An isoleucine, standing with two leucines on a short stretch of helix, marked the site on this target, an extracellular protease from Pseudomonadota. The starting design was a 75-residue minibinder that faced it with two helices. Every structure and every change in binding described here was computed, not measured.

Target sequence: MHSFRKWLAGVTCVAAIAVSGSAYAARADIEVTLQEASAKGAAGSGKVLYTITNTSAAPLHVLNWETPLNGVSGDLFSVALGGQPVRYVGRLVKRKPATDKDYITLKPNESRVVEVDLSAYYEMYRAGQYVIKYKRSADTLVREAGNAVAAKASGAAASAPAVTLETNAIPLSVDGGPAPSSKLASSDLLGAINGAAAASTTFASCSNSQKTALTTARADATSIATNAKSYLNANNTGSRYTWWFGAVTSGRYTTVTSHYTNISSVLGNQAYKFDCSCTESDTYAYVYPDQPYTVYLCGAYWNAPANGTDSKAGTLVHETSHFTVVAGTSDHVYGQTGAHNLAVSNPTNAVDNADNHEYFAENTPARQ

Starting binder: MKKGEKRLNREEYERKLAELKELKVEQFPANKRMIEKYMRKRGYPEEEKEELRREFVERFEENYEREFKELRERY

The predicted pose of the binder on its target:
Amino acid sequence: MHSFRKWLAGVTCVAAIAVSGSAYAARADIEVTLQEASAKGAAGSGKVLYTITNTSAAPLHVLNWETPLNGVSGDLFSVALGGQPVRYVGRLVKRKPATDKDYITLKPNESRVVEVDLSAYYEMYRAGQYVIKYKRSADTLVREAGNAVAAKASGAAASAPAVTLETNAIPLSVDGGPAPSSKLASSDLLGAINGAAAASTTFASCSNSQKTALTTARADATSIATNAKSYLNANNTGSRYTWWFGAVTSGRYTTVTSHYTNISSVLGNQAYKFDCSCTESDTYAYVYPDQPYTVYLCGAYWNAPANGTDSKAGTLVHETSHFTVVAGTSDHVYGQTGAHNLAVSNPTNAVDNADNHEYFAENTPARQ
Amino acid sequence: MKKGEKRLNREEYERKLAELKELKVEQFPANKRMIEKYMRKRGYPEEEKEELRREFVERFEENYEREFKELRERY
């Protein structure tokens, strides 16, 4: 009985595998909170204060772009009005996989506070009572130096629950303002959907060598998106599909098929504009999802291979998938390892992830 | 007929006409899926969806009728 109880407690801890109950468990050693900005003159604004605190005795490292600490560069918040989601209108980005430099270090008991103007990133033009929450989950969201290495070496990260950072939900009264320009007027929307008899490419701030590389990359992107479309139209459910999109269901398969129909069509037939002004060294590209079809190329793009993994062609598939009129994808994770793990653990999010769409199109290494 | 365009002979005209018809058939369902996806993602109310659906069909037909007219004028 004594030995059996200890075994059951041990097995119950392992078998209870608090894992299933901890799919979104908050970390006890990091606290994130939101509050309405309370400075005089902030009433009725879209401004909140975001606070993150390391409550442990050890340094912790938090993935920069998953927090607003250095600005908002992704859809980090849940914003609702009248129970309806409020649309994110900031940029969506293709990044290199995270490295140590992409982490913000929080010393023991350190807090950081930033003000976030949500109205700069969300369509908060209607006056009303909004409900605001921050919630992010990822395998790589928080690192402890030794623990991150040990978890990777043992394969524990593959079996461990995702780390979640989550705030309280808060009410936020917003006075509103003029309707944002991010919603396309009917004539602009219909223009973005209709193909031209001949596709066109225009450029801003690009050198002649950059124009040549992008013209080639667009042709290559059209080719790999068309190949992906053909694979899906053949009703193929081989390892190429399951590696990047996970277990097959008719709903998800139809969704992915429609995405590549759209991606290949717009790359082949629409007017694209490439802007070469961005110099961010660890960013490949970004778009605004309601501004088809402008793609901003950044510093990392120019050294990417023409084809293959994280290629010039694949980046255009990634960014094209973000456009609301095309696939409207998000960025849940970056990199092949993360994208594959997402396909295994959460196929619903994999069919919504831009990198999963890129890697399926690149098909590198090749899968059937 | 646009300034500087070459006249098409019958064979060239018939080939380009067939290509344009095929393109129209392919593009209608593709473009329809795109506008439905946009309206869903943007949370359009049903009345606005119906209005935009009518505008889409009208604009789509007008664009292809323009392309057919321009092609005929080259022959």

The target's Leu189, Leu190 and Ile193 formed a hydrophobic patch. The site also took in a second helix bearing Thr261 and Ser265, and loops carrying Arg87, Lys183, Ala197 and Val325.

## Step 1: N31K

Benchmarked against the starting design, the N31K variant ranked about equally for predicted binding. Asn31, in the binder's first helix, had touched target Ile193 and hydrogen-bonded to Asn194. Lysine lay against both and bonded to the Ile193 backbone instead. One polar contact apparently substituted for another, and Asn31 stayed.

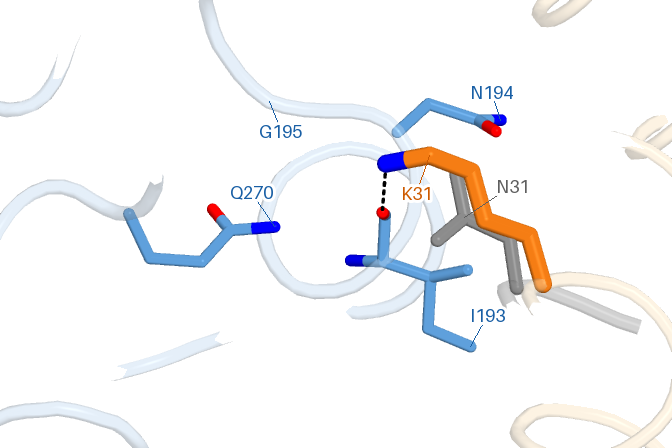
N31K beside target Ile193 and Asn194, with the old side chain in gray, the new one in orange and target residues in blue. In every panel, a dashed line is a polar contact in that particular model; the text goes by what most predictions agree on, which may be fewer bonds.

## Step 2: F56Y

What F56Y produced was weaker predicted binding to the target. Phe56, in the binder's second helix, had rested on target Leu190, whereas the tyrosine variant could not be placed reliably. The added hydroxyl may have been costly to bury against a hydrocarbon surface.

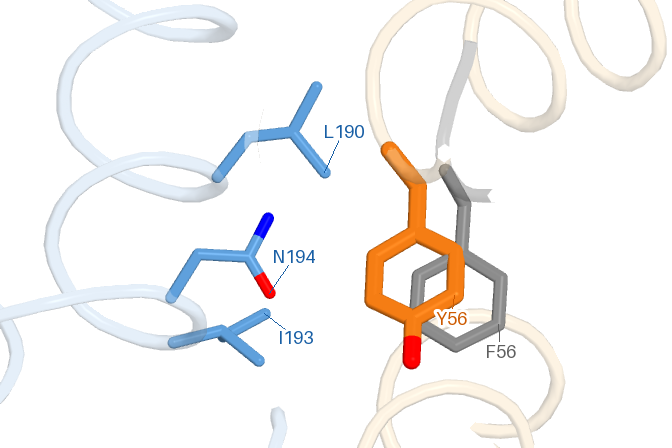
F56Y with target Leu190, Ile193 and Asn194.

## Step 3: F56S

Edited by F56S, the binder was expected to hold the target less strongly than the starting design did. Its position was again uncertain, but serine was probably too short to cover target Leu190. Both replacements added polarity, suggesting a preference for a wholly nonpolar side chain, and Phe56 was retained.

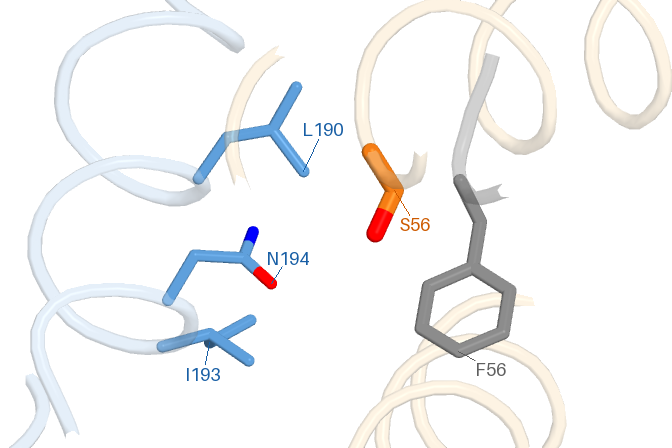
F56S with target Leu190, Ile193 and Asn194.

## Step 4: Y38I

The Y38I variant's computed affinity for the target decreased. From the binder's first helix, Tyr38 had contacted target Leu189, Thr324 and Val325 while hydrogen-bonding to the Leu184 backbone. The variant gave no dependable model of the complex. Isoleucine lacked both the ring's reach and its hydroxyl, and either loss could have mattered. Tyr38 stayed.

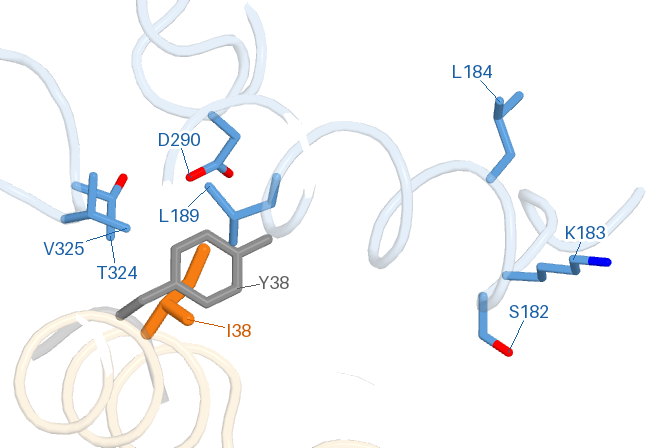
Y38I among target Leu184, Leu189, Thr324 and Val325.

## Step 5: A30V

The A30V variant's modelled engagement with the target intensified greatly. Ala30, in the binder's first helix, had only grazed target Thr261 and Asn262; valine settled against Thr261. Its two extra methyl groups plausibly filled a gap between the helices.

Elsewhere, binder Asn31 gained a hydrogen bond to the target's Ile193 backbone, while binder Ile35 and Glu67 reached target Leu189 and Ala196, respectively. This variant became the best design so far.

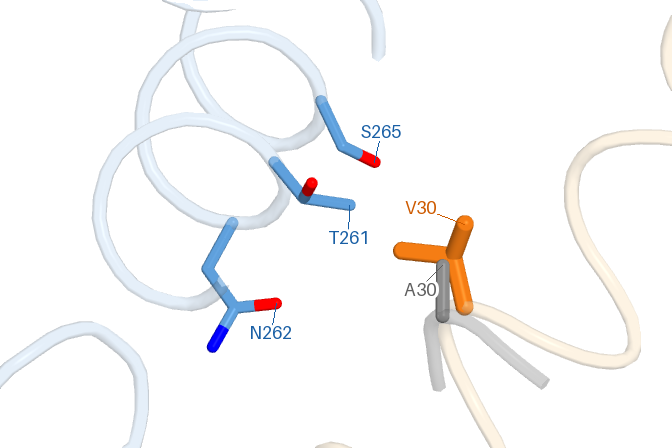
A30V facing target Thr261, Asn262 and Ser265.

## Step 6: L23R

L23R, when compared with the A30V design, produced far looser predicted binding. Leu23, in the binder's first helix, had leaned on target Ala197. Arginine instead touched Ala198 and hydrogen-bonded to the target backbone at Ala197 and Asn269.

Farther along the helix, binder Val30 lost target Thr261, Met34 lost target Ile193, and Tyr38 lost its bond to target Leu184. Accommodating the long, charged side chain seemed to disturb contacts worth more than the new hydrogen bonds. Leu23 was kept.

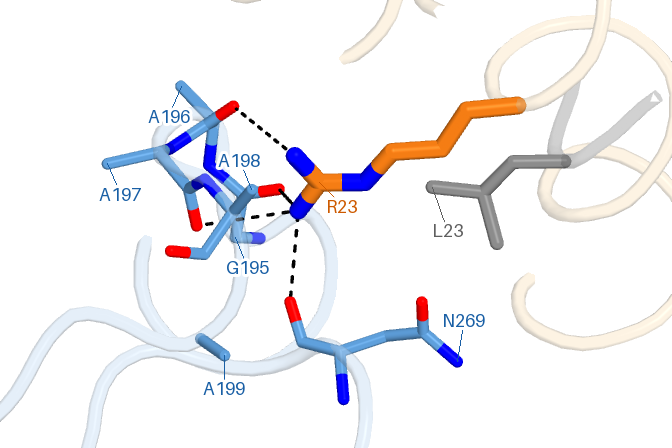
L23R near target Ala197, Ala198 and Asn269.

## Step 7: I35L

Set against the best design so far, the I35L variant ranked higher for predicted binding. At this first-helix position, both isomers contacted target Leu189 and Ile193. Binder Phe56 now reached Ile193 too, and binder Glu67 shifted from target Ala196 to Ala197. Leucine, branching farther from the backbone, may have fitted the hydrophobic patch better or favored the helix. A30V+I35L was carried forward.

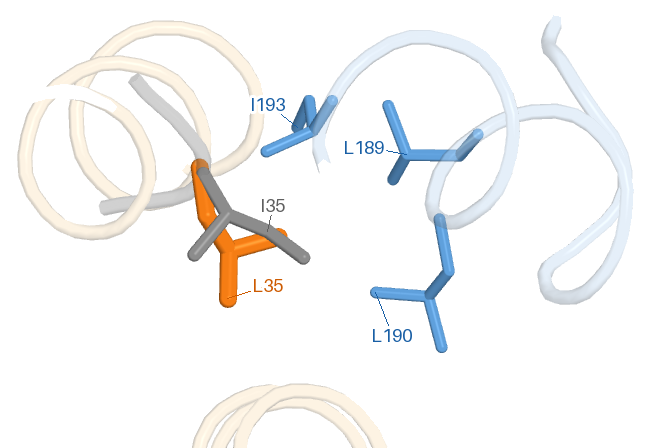
I35L against target Leu189, Leu190 and Ile193.

## Step 8: R59E

What R59E yielded was essentially unaltered binding in the prediction. Arg59, in the binder's second helix, had lain along target Leu190 and Asn194 and hydrogen-bonded to the Ser187 backbone. Glutamate kept the first two contacts without that bond. Meanwhile, binder Arg42 gained hydrogen bonds to target Ser182, and binder Tyr38 lost its packing against target Leu184. Positive charge appeared dispensable at position 59, but with no gain, Arg59 remained.

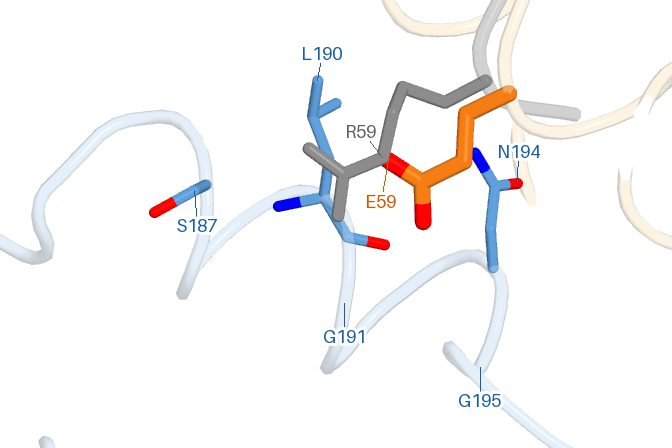
R59E alongside target Ser187, Leu190 and Asn194.

## Step 9: E55I

Once edited by E55I, the binder was predicted to bind far less strongly. In the best design so far, Glu55 of the second helix had only brushed target Ser186 and Leu190, and the variant had no trustworthy bound arrangement. Such light contacts did not explain so large a loss. The replacement was dropped.

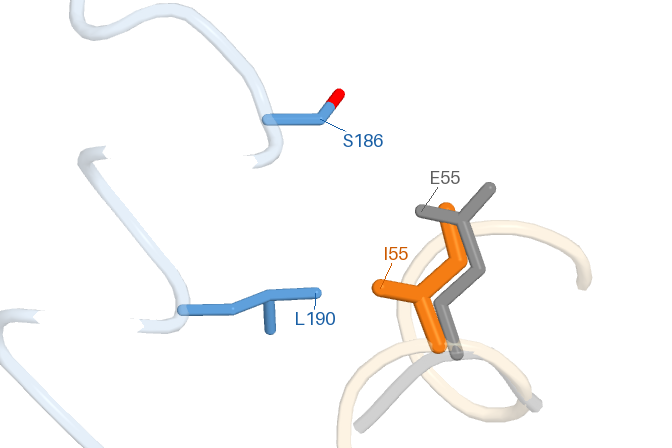
E55I, laid onto the earlier design's pose, near target Ser186 and Leu190.

## Step 10: R59Q

The R59Q variant's predicted affinity was roughly maintained. Glutamine still touched target Leu190 and exchanged arginine's hydrogen bond to Ser187 for one to Asn194. Binder Asn31 and Arg42 gained hydrogen bonds, while binder Asn63 lost its bond to the target's Asn194 backbone. Positive, negative and neutral side chains had now fared alike here, perhaps because each could lay its methylene groups on Leu190. Arg59 again stayed.

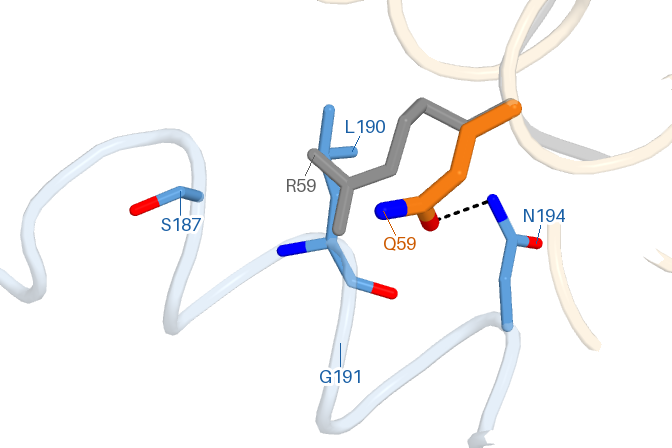
R59Q alongside target Ser187, Leu190 and Asn194.

## Step 11: M34W

The M34W variant's computed engagement with the target faded sharply. Met34, in the binder's first helix, had nestled among target Ile193, Asn262, Val266 and Val325. The tryptophan variant could not be positioned with confidence. A recess that accepted a slender, flexible chain probably had no room for a rigid double ring, and Met34 was retained.

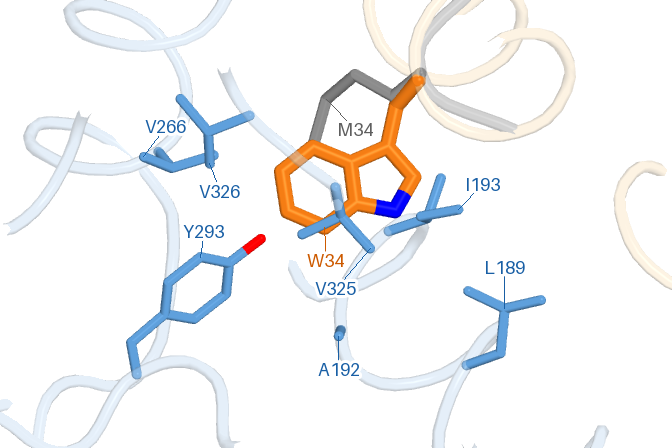
M34W, laid onto the earlier design's pose, among target Leu189, Ile193, Val266 and Val325.

## Step 12: Q27E

Q27E, when compared with the best design so far, produced about equivalent predicted binding. Gln27, in the binder's first helix, had hydrogen-bonded to target Ser265; glutamate bonded to Asn269 as well. However, binder Glu26 lost its salt bridge to target Lys229, and binder Phe56 slipped off target Leu190. Gains and losses may have cancelled, and Gln27 stayed.

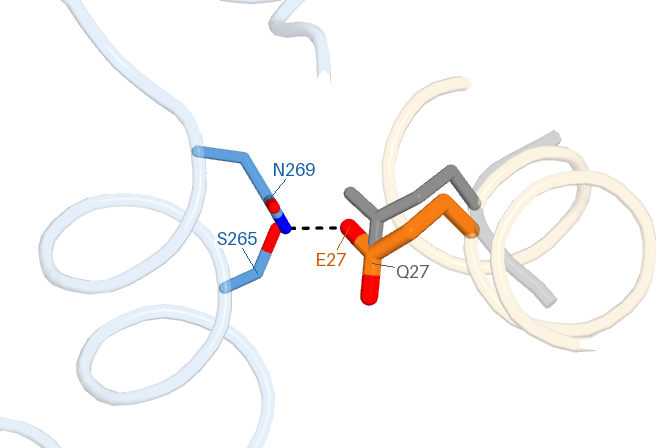
Q27E opposite target Ser265 and Asn269.

## Step 13: R42L

Benchmarked against A30V+I35L, the variant adding R42L ranked higher for predicted binding. Arg42, late in the binder's first helix, had formed salt bridges with target Glu123 and Asp290, but had also pressed against the positively charged Arg87 and Lys183. Leucine gave up the bridges and still touched both basic residues. Relief of repulsion from Arg87 plausibly outweighed the lost attraction.

Binder Tyr38 also gained a hydrogen bond to the target's Ser182 backbone, although binder Lys41 drew near target Arg87 and binder Met34 lost contact with target Val266 and Val325. The replacement was kept.

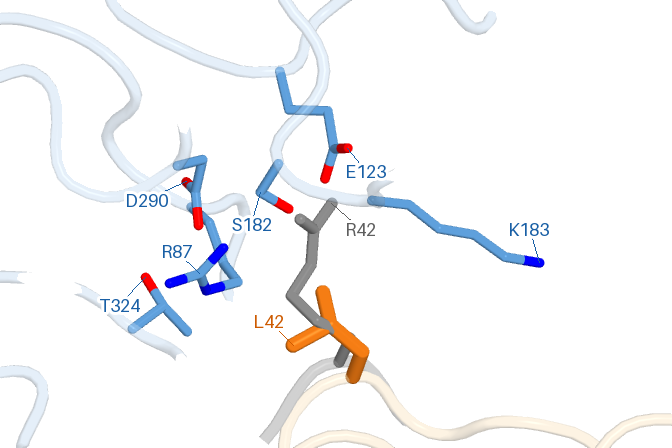
R42L among target Arg87, Glu123, Lys183 and Asp290.

## What the predictions favored

The best design overall was A30V+I35L+R42L, which ranked far above the start for predicted binding and had a confidently modelled interface.

Final binder: MKKGEKRLNREEYERKLAELKELKVEQFPVNKRMLEKYMRKLGYPEEEKEELRREFVERFEENYEREFKELRERY

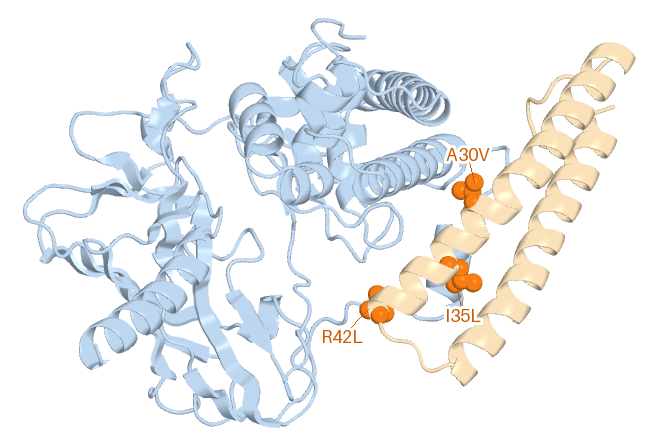
The whole final complex, with the target in pale blue, the binder in pale orange and side chains that differ from the start as orange spheres.

The predictions favored a binder whose first helix presented a row of well-fitted, largely nonpolar side chains: Leu23 at target Ala197, Val30 at target Thr261, Met34 and Leu35 around target Ile193, and an uncharged Leu42 beside target Arg87. Binder Tyr38 supplied both an aromatic surface and hydrogen bonds to the target backbone. In the binder's second helix, they favored Phe56 on the hydrophobic patch and, for unclear reasons, glutamate over isoleucine at position 55.

Binder positions 27, 31 and 59 tolerated the polar alternatives tried, without predicted benefit. The choices to avoid, by the same predictions, were a long charged side chain at 23, a bulky ring at 34, loss of the phenol at 38, a hydroxyl-bearing residue at 56 and arginine at 42.